A glutamate lies in a loop of the target, a flavodoxin-like domain-containing protein from Spirochaetales, just past a short helix of nonpolar residues. Together with that helix and a second loop that offers its backbone for hydrogen bonding, it forms much of the site for a 69-residue minibinder.

Target sequence: MFNVAIIYAPQKSELKGLAEIIKDAFNTKNFKVNIKSASQAGIPDIAAAEILILAANSSGSTPIHSDFSEILRALNGVNLAGRLAGFCTVNTSDTLKAFKEVLNDSEAVIGPELFLSAKGEKERKAEIKSWIEELSGKFEEMTQKYGI

Starting binder: QSRKYRYNFLYRKDKGDYIAYDHDEGEPVALVDTNLKVVQVSDKPLSEEEIEEIKAEALAHMEKFGIKQ

This is the structural model for those sequences.
């Protein structure tokens, strides 16, 4: 069974509910999924996971909500080889670009991104389900390539 | 889908070593340098078999992902 870490921000926002929808989209026969607010997350939460999902909105002039600041700073000192990263946002594609820039040198495989454009709950669940199926397919390719 | 390895590894660029995590518990258990020197960080002692498994999995990780010895 593989570990998924979902780290989201802001702590008190629709992103918490979206993180739960993302968790429910994973096949629990294959994945153990943990959710944490970025303000409470640390390197151990990332280190234990093979799939890292970062879900955030922007805050003010900052493209990634400031709850992520400490974890992203700490990530500069580590190598994430063997992990797949997926990024999700609801308010601006600038957040997705910023996540990619932060993780570009990390050795993580960068997976498909989601800008969640749907407004209805059913449509949001469908977009998220499709995205997680795509992420899971990419991860399956990685397990075969690297023998994990 | 089954996972082949017991441990997960995070390479620390500034230290030049790995933290080894027990994959199922998510707890750090050892530091492993690129020469495969193991230093226990868990409270419970690592057995000789666990130490050899950590070394073998760390070496596999270095080879798979191009981290230099």
């Amino acid at each position: 069974m593989f570990n998924v870490a979902i780290i989201y921000a802001p702590q008190k926002s629709e992103l918490k509910g979206l993180a739960e929808i993302i968790k429910d989209a994973f096949n629990t026969k294959n994945f153990k999924v943990n959710i944490k607010s970025a303000s409470q997350a640390g390197i151990p939460d990332i280190a234990a996971a093979e799939i890292l999902i970062l879900a955030a909105n922007s805050s003010g002039s900052t493209p990634i909500h400031s709850d992520f600041s400490e974890i992203l700073r700490a990530l500069n000192g580590v190598n994430l080889a063997g992990r797949l990263a997926g990024f999700c946002t609801v308010n601006t594609s600038d957040t997705l670009k910023a996540f990619k820039e932060v993780l570009n040198d990390s050795e993580a495989v960068i997976g498909p991104e989601l800008f969640l454009s749907a407004k209805g709950e059913k449509e949001r669940k469908a977009e998220i389900k499709s995205w997680i199926e795509e992420l899971s397919g990419k991860f399956e390719e990685m397990t075969q390539k690297y023998g994990i | 889908q089954s996972r082949k390895y017991r441990y997960n590894f995070l390479y620390r660029k500034d230290k030049g070593d790995y933290i080894a995590y027990d994959h199922d518990e998510g707890e750090p258990v050892a530091l492993v340098d690129t020469n495969l020197k193991v230093v226990q960080v868990s409270d419970k002692p690592l057995s000789e078999e666990e130490i050899e498994e950590i070394k073998a999995e760390a070496l596999a990780h270095m080879e798979k992902f191009g981290i230099k010895q």

All structures and effects on binding described here are computed, and none has been tested in an experiment. Each round mutates the template, meaning the best design so far.

## Round 1: Y11D and Y21E

Together, Y11D and Y21E are predicted to bind far worse than the starting design. In the template, binder Tyr11 pairs its backbone with target Asn79 and rests against it, while binder Tyr21 covers target Pro44 and Ala47. Carboxylates are probably poor substitutes for these rings, but the variant cannot be placed reliably on the target, and neither mutation can be blamed alone.

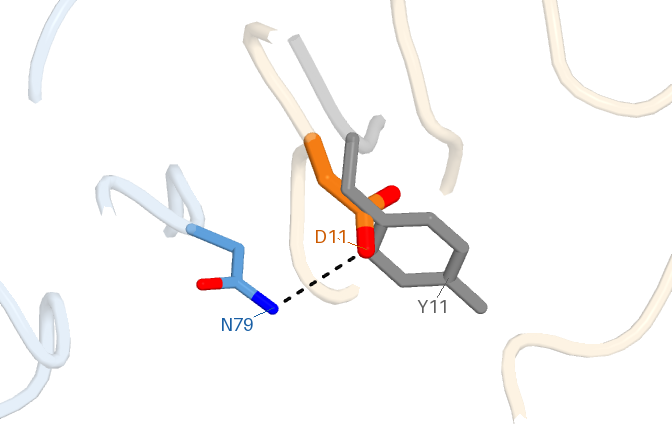
Y11D beside target Asn79, with the old side chain in gray, the new one in orange and the target in blue. Dashes in these pictures mark polar contacts in a single prediction; only those that persist from model to model count as bonds in the text.

## Round 2: N8Q

The N8Q variant is expected to bind much more strongly, and it becomes the template. Asn8, on the binder's first strand, hydrogen-bonds to target Glu50 and the backbone of Ala47. Gln8 bonds to the backbones of both Ala47 and Ala49 and lies against Glu50 and Arg83. Its extra methylene plausibly lets the amide reach further along the target's backbone. Nearby, binder Leu10 gains contact with target Ile46 and Arg83.

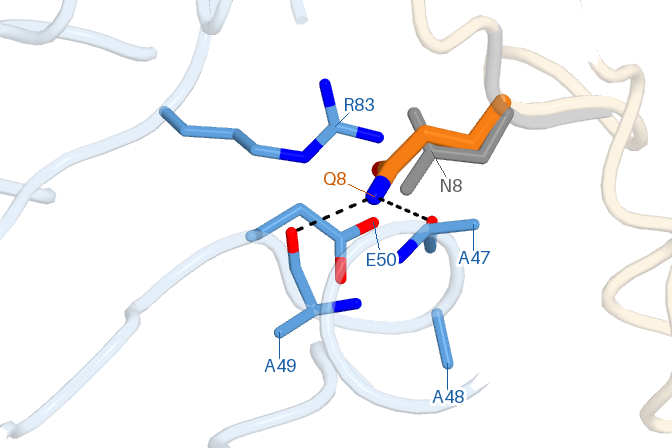
N8Q with target Ala47, Ala48, Ala49, Glu50 and Arg83.

## Round 3: R3K

R3K is likely to be highly detrimental to modeled binding. Arg3, in the binder's opening loop, forms a salt bridge with target Glu50, leans on Phe2 and hydrogen-bonds to the Met1 backbone. Lys3 only grazes target Ile148. Positive charge alone seems insufficient, perhaps because arginine's broad guanidinium group can serve several partners at once.

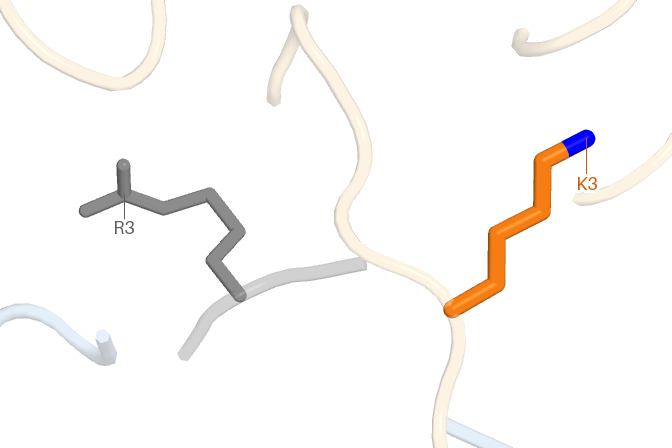
R3K with the old binder overlaid on the new pose, and no target residue near enough to draw.

## Round 4: K13F

K13F appears to impair predicted binding severely. This binder loop position keeps its backbone bond to target Gly77, and the ring adds contact with Asn79. Elsewhere, however, binder Arg3 loses its salt bridge to target Glu50, so a distant loss may outweigh the local gain.

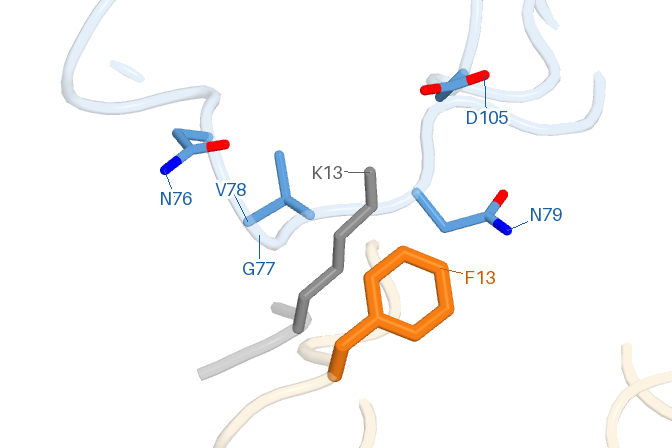
K13F with target Asn76, Gly77, Val78, Asn79 and Asp105.

## Round 5: R3K and D14E

After R3K and D14E, the modeled interface is much less stable. Binder Lys3 again gives up arginine's contacts and merely brushes target Gly147 and Ile148. Binder Asp14, a loop residue, hardly reaches target Gly77, and Glu14 finds no lasting partner. Round 3 suggests that R3K is enough to explain the decline.

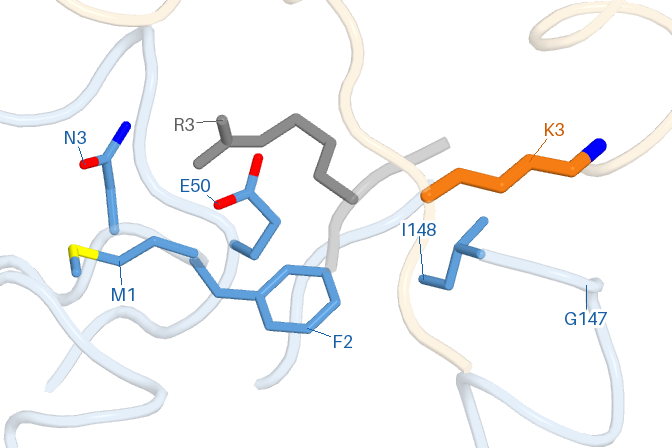
R3K with target Met1, Phe2, Asn3, Glu50, Gly147 and Ile148.

## Round 6: F9I

Against the template, F9I is computed to be far worse. Binder Phe9 hydrogen-bonds to target Arg83 through its backbone, which isoleucine could also do, yet the variant has no dependable binding pose. The contacts do not explain this, though the ring may help hold the binder's first strand in place.

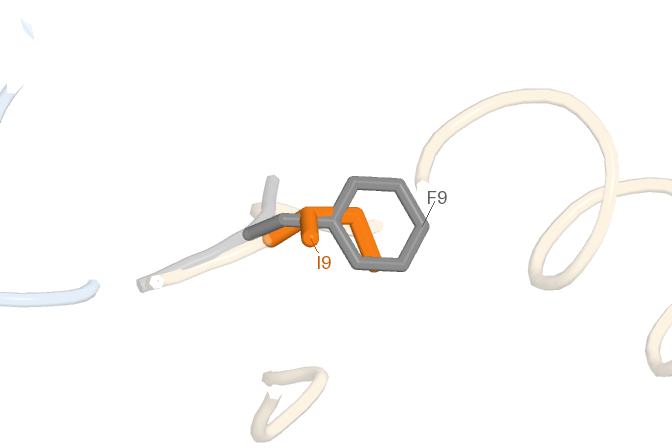
F9I, with no target residue close enough to show.

## Round 7: H23K and K64R

All told, the variant with H23K and K64R is predicted to bind much more weakly. His23, in a binder loop, hydrogen-bonds to target Asn3 and Glu50. Lys23 forms a salt bridge with Glu50 while binder Arg3 loses its own, which suggests competition for one carboxylate. On the binder's helix, Arg64 keeps lysine's contacts with target Tyr146 and adds Ile148. The two effects cannot be separated.

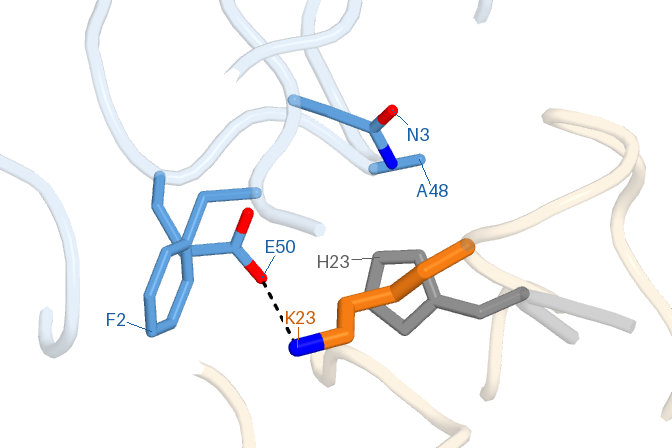
H23K with target Phe2, Asn3, Ala48 and Glu50.

## Round 8: Y11F

Y11F is expected to be strongly detrimental to binding. Binder Phe11 retains both the backbone bond and the packing with target Asn79, so local contacts do not reveal why the hydroxyl matters. Hydrogen bonds shift elsewhere, including the loss of one between binder Arg3 and target Met1.

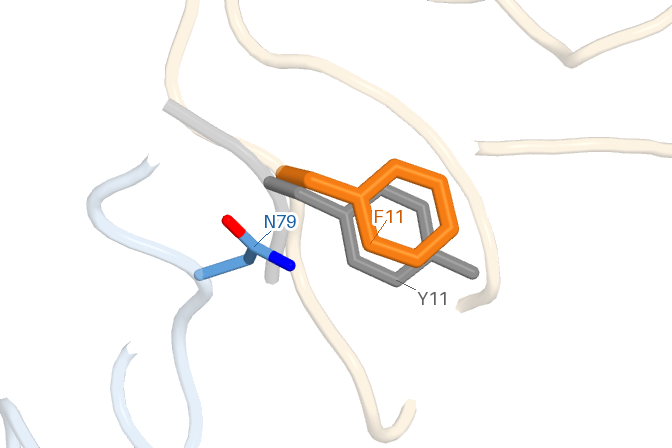
Y11F beside target Asn79.

## Round 9: R3H and L10F

R3H with L10F appears to weaken computed binding greatly. Binder His3 still touches target Phe2 but lacks the bonds to Met1 and Glu50. On the first strand, Phe10 keeps target Ala47 and Val78 while trading Ile46 and Arg83 for Ile43 and Leu80. Losing arginine could account for the result, leaving the larger ring's effect uncertain.

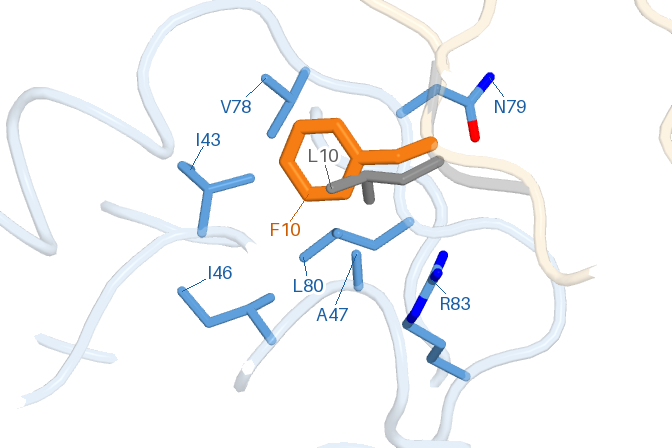
L10F among target Ile43, Ile46, Ala47, Val78, Leu80 and Arg83.

## Round 10: P28I

The modeled interface after P28I is plausibly more stable, and the mutation joins N8Q in the template. Pro28, on the binder's third strand, scarcely meets target Pro44. Ile28 sits against both Pro44 and Ala47, and binder Leu10 gains contact with target Ile43. A branched hydrocarbon suits a strand and probably covers this nonpolar helix better.

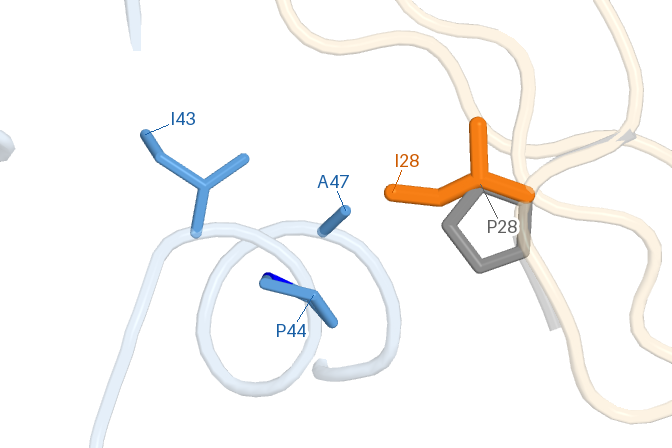
P28I with target Ile43, Pro44 and Ala47.

## Round 11: H23Y

H23Y is predicted to bind worse than the template. Binder Tyr23 keeps a hydrogen bond to target Glu50 but only rests against Asn3, where histidine makes a second bond. As with Lys23, binder Arg3 loses its salt bridge, so a larger residue here may disturb the arrangement around Glu50.

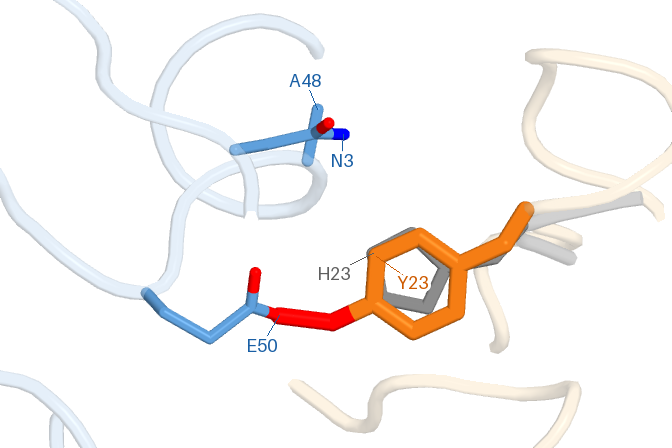
H23Y with target Asn3, Ala48 and Glu50.

## Round 12: Q1N and K68P

The variant with Q1N and K68P is expected to bind more strongly, and both mutations enter the template. At the binder's N-terminus, Gln1 contacts target Phe2 and hydrogen-bonds to Thr143, whereas Asn1 only skims the surface. Near the other end, Lys68 has no steady partner, but Pro68 settles against target Asn79. Binder Lys13 also gains a bond to the target's Asn76 backbone. The proline contact is a tempting explanation, but neither mutation is tested alone.

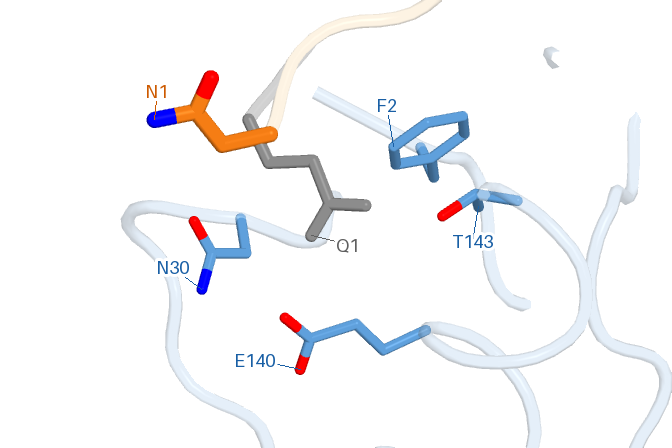
Q1N with target Phe2, Asn30, Glu140 and Thr143.

## Round 13: R3S and L10F

R3S with L10F is likely to be very harmful to predicted binding. Binder Ser3 retains only the contact with target Phe2, and Phe10 makes the same exchange as in round 9. Because L10F again comes with the loss of Arg3, its own effect stays unknown.

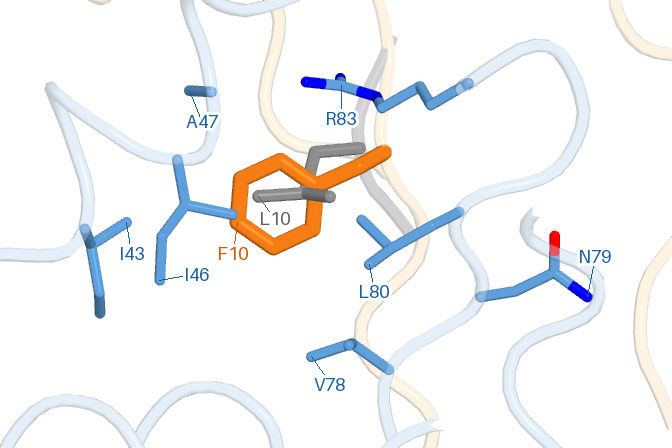
L10F with target Ile43, Ile46, Ala47, Val78, Leu80 and Arg83.

## Round 14: Y11I

Y11I appears to impair modeled binding sharply. Binder Ile11 preserves tyrosine's contacts with target Asn79, although binder Lys13 loses its bond to target Asn76. These modest changes do not readily explain so large a drop.

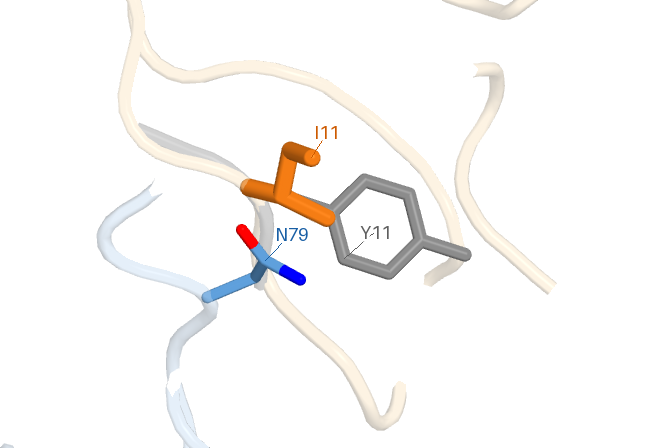
Y11I beside target Asn79.

## Round 15: Y11N and F65M

With Y11N and F65M, the interface is predicted to be far less stable. Binder Asn11 still pairs with target Asn79, though binder Pro68 loses contact there. On the binder's helix, Met65 covers target Ala81, Gly82 and Tyr146, as Phe65 does. Earlier rounds make the loss of Tyr11 a reasonable suspect, without clearing F65M.

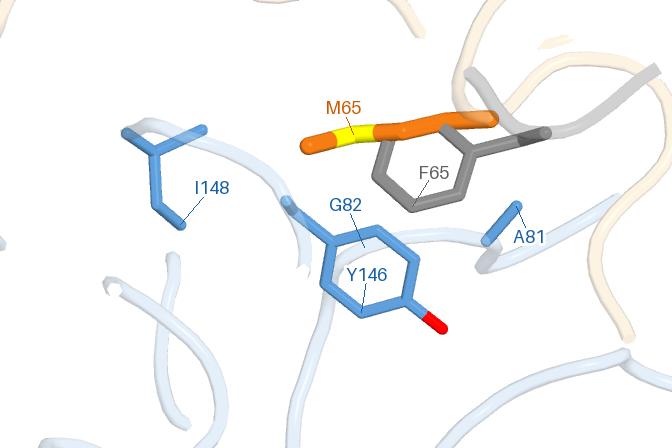
F65M with target Ala81, Gly82, Tyr146 and Ile148.

## Round 16: Y5F

Y5F is computed to be roughly equivalent to the template, which stays unchanged. Tyr5, in the binder's opening loop, hydrogen-bonds to target Glu50 and lies against it and Ile148, while Phe5 just brushes Gly147. Those contacts seem dispensable, a reminder that a visible hydrogen bond need not contribute much.

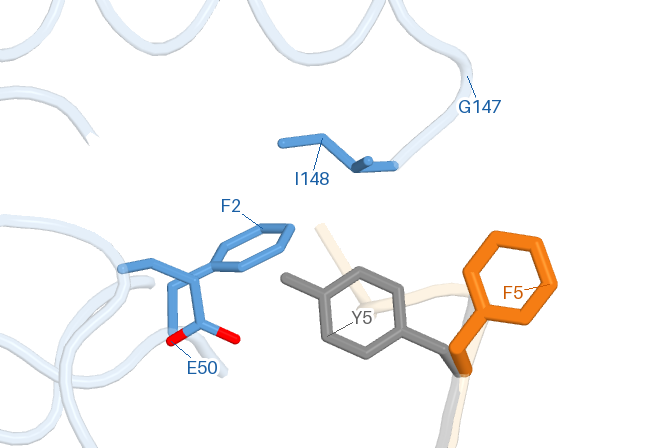
Y5F with target Phe2, Glu50, Gly147 and Ile148.

## What the predictions favor

The best design carries N8Q, P28I, Q1N and K68P, and it is predicted to bind far better than the start, with a confidently modeled interface.

Final binder: NSRKYRYQFLYRKDKGDYIAYDHDEGEIVALVDTNLKVVQVSDKPLSEEEIEEIKAEALAHMEKFGIPQ

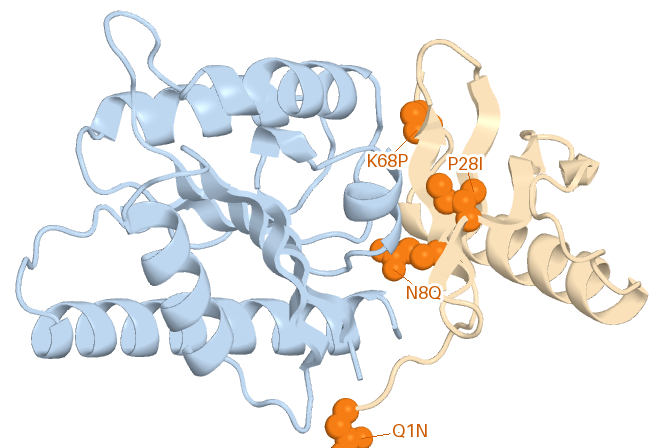
The final complex, with the target in pale blue, the binder in pale orange and the mutated side chains as orange spheres.

Around target Glu50, the predictions favor arginine at binder position 3 for the salt bridge, glutamine at 8 to reach the target's backbone, and histidine at 23 to link Asn3 and Glu50. Over the target helix bearing Pro44 and Ala47, they favor nonpolar cover, supplied by binder Leu10, Tyr21 and Ile28, with the clearest evidence for Ile28.

Along the target stretch from Gly77 to Arg83, binder Phe9, Tyr11 and Lys13 make backbone hydrogen bonds, with Phe65 and Pro68 packed alongside. The side chains at 9, 11 and 13 seem to matter too, since every replacement tried is predicted to bind much worse. The models argue against replacing Arg3, even with lysine, against nearby changes that displace its salt bridge, and against removing so much as the hydroxyl of Tyr11.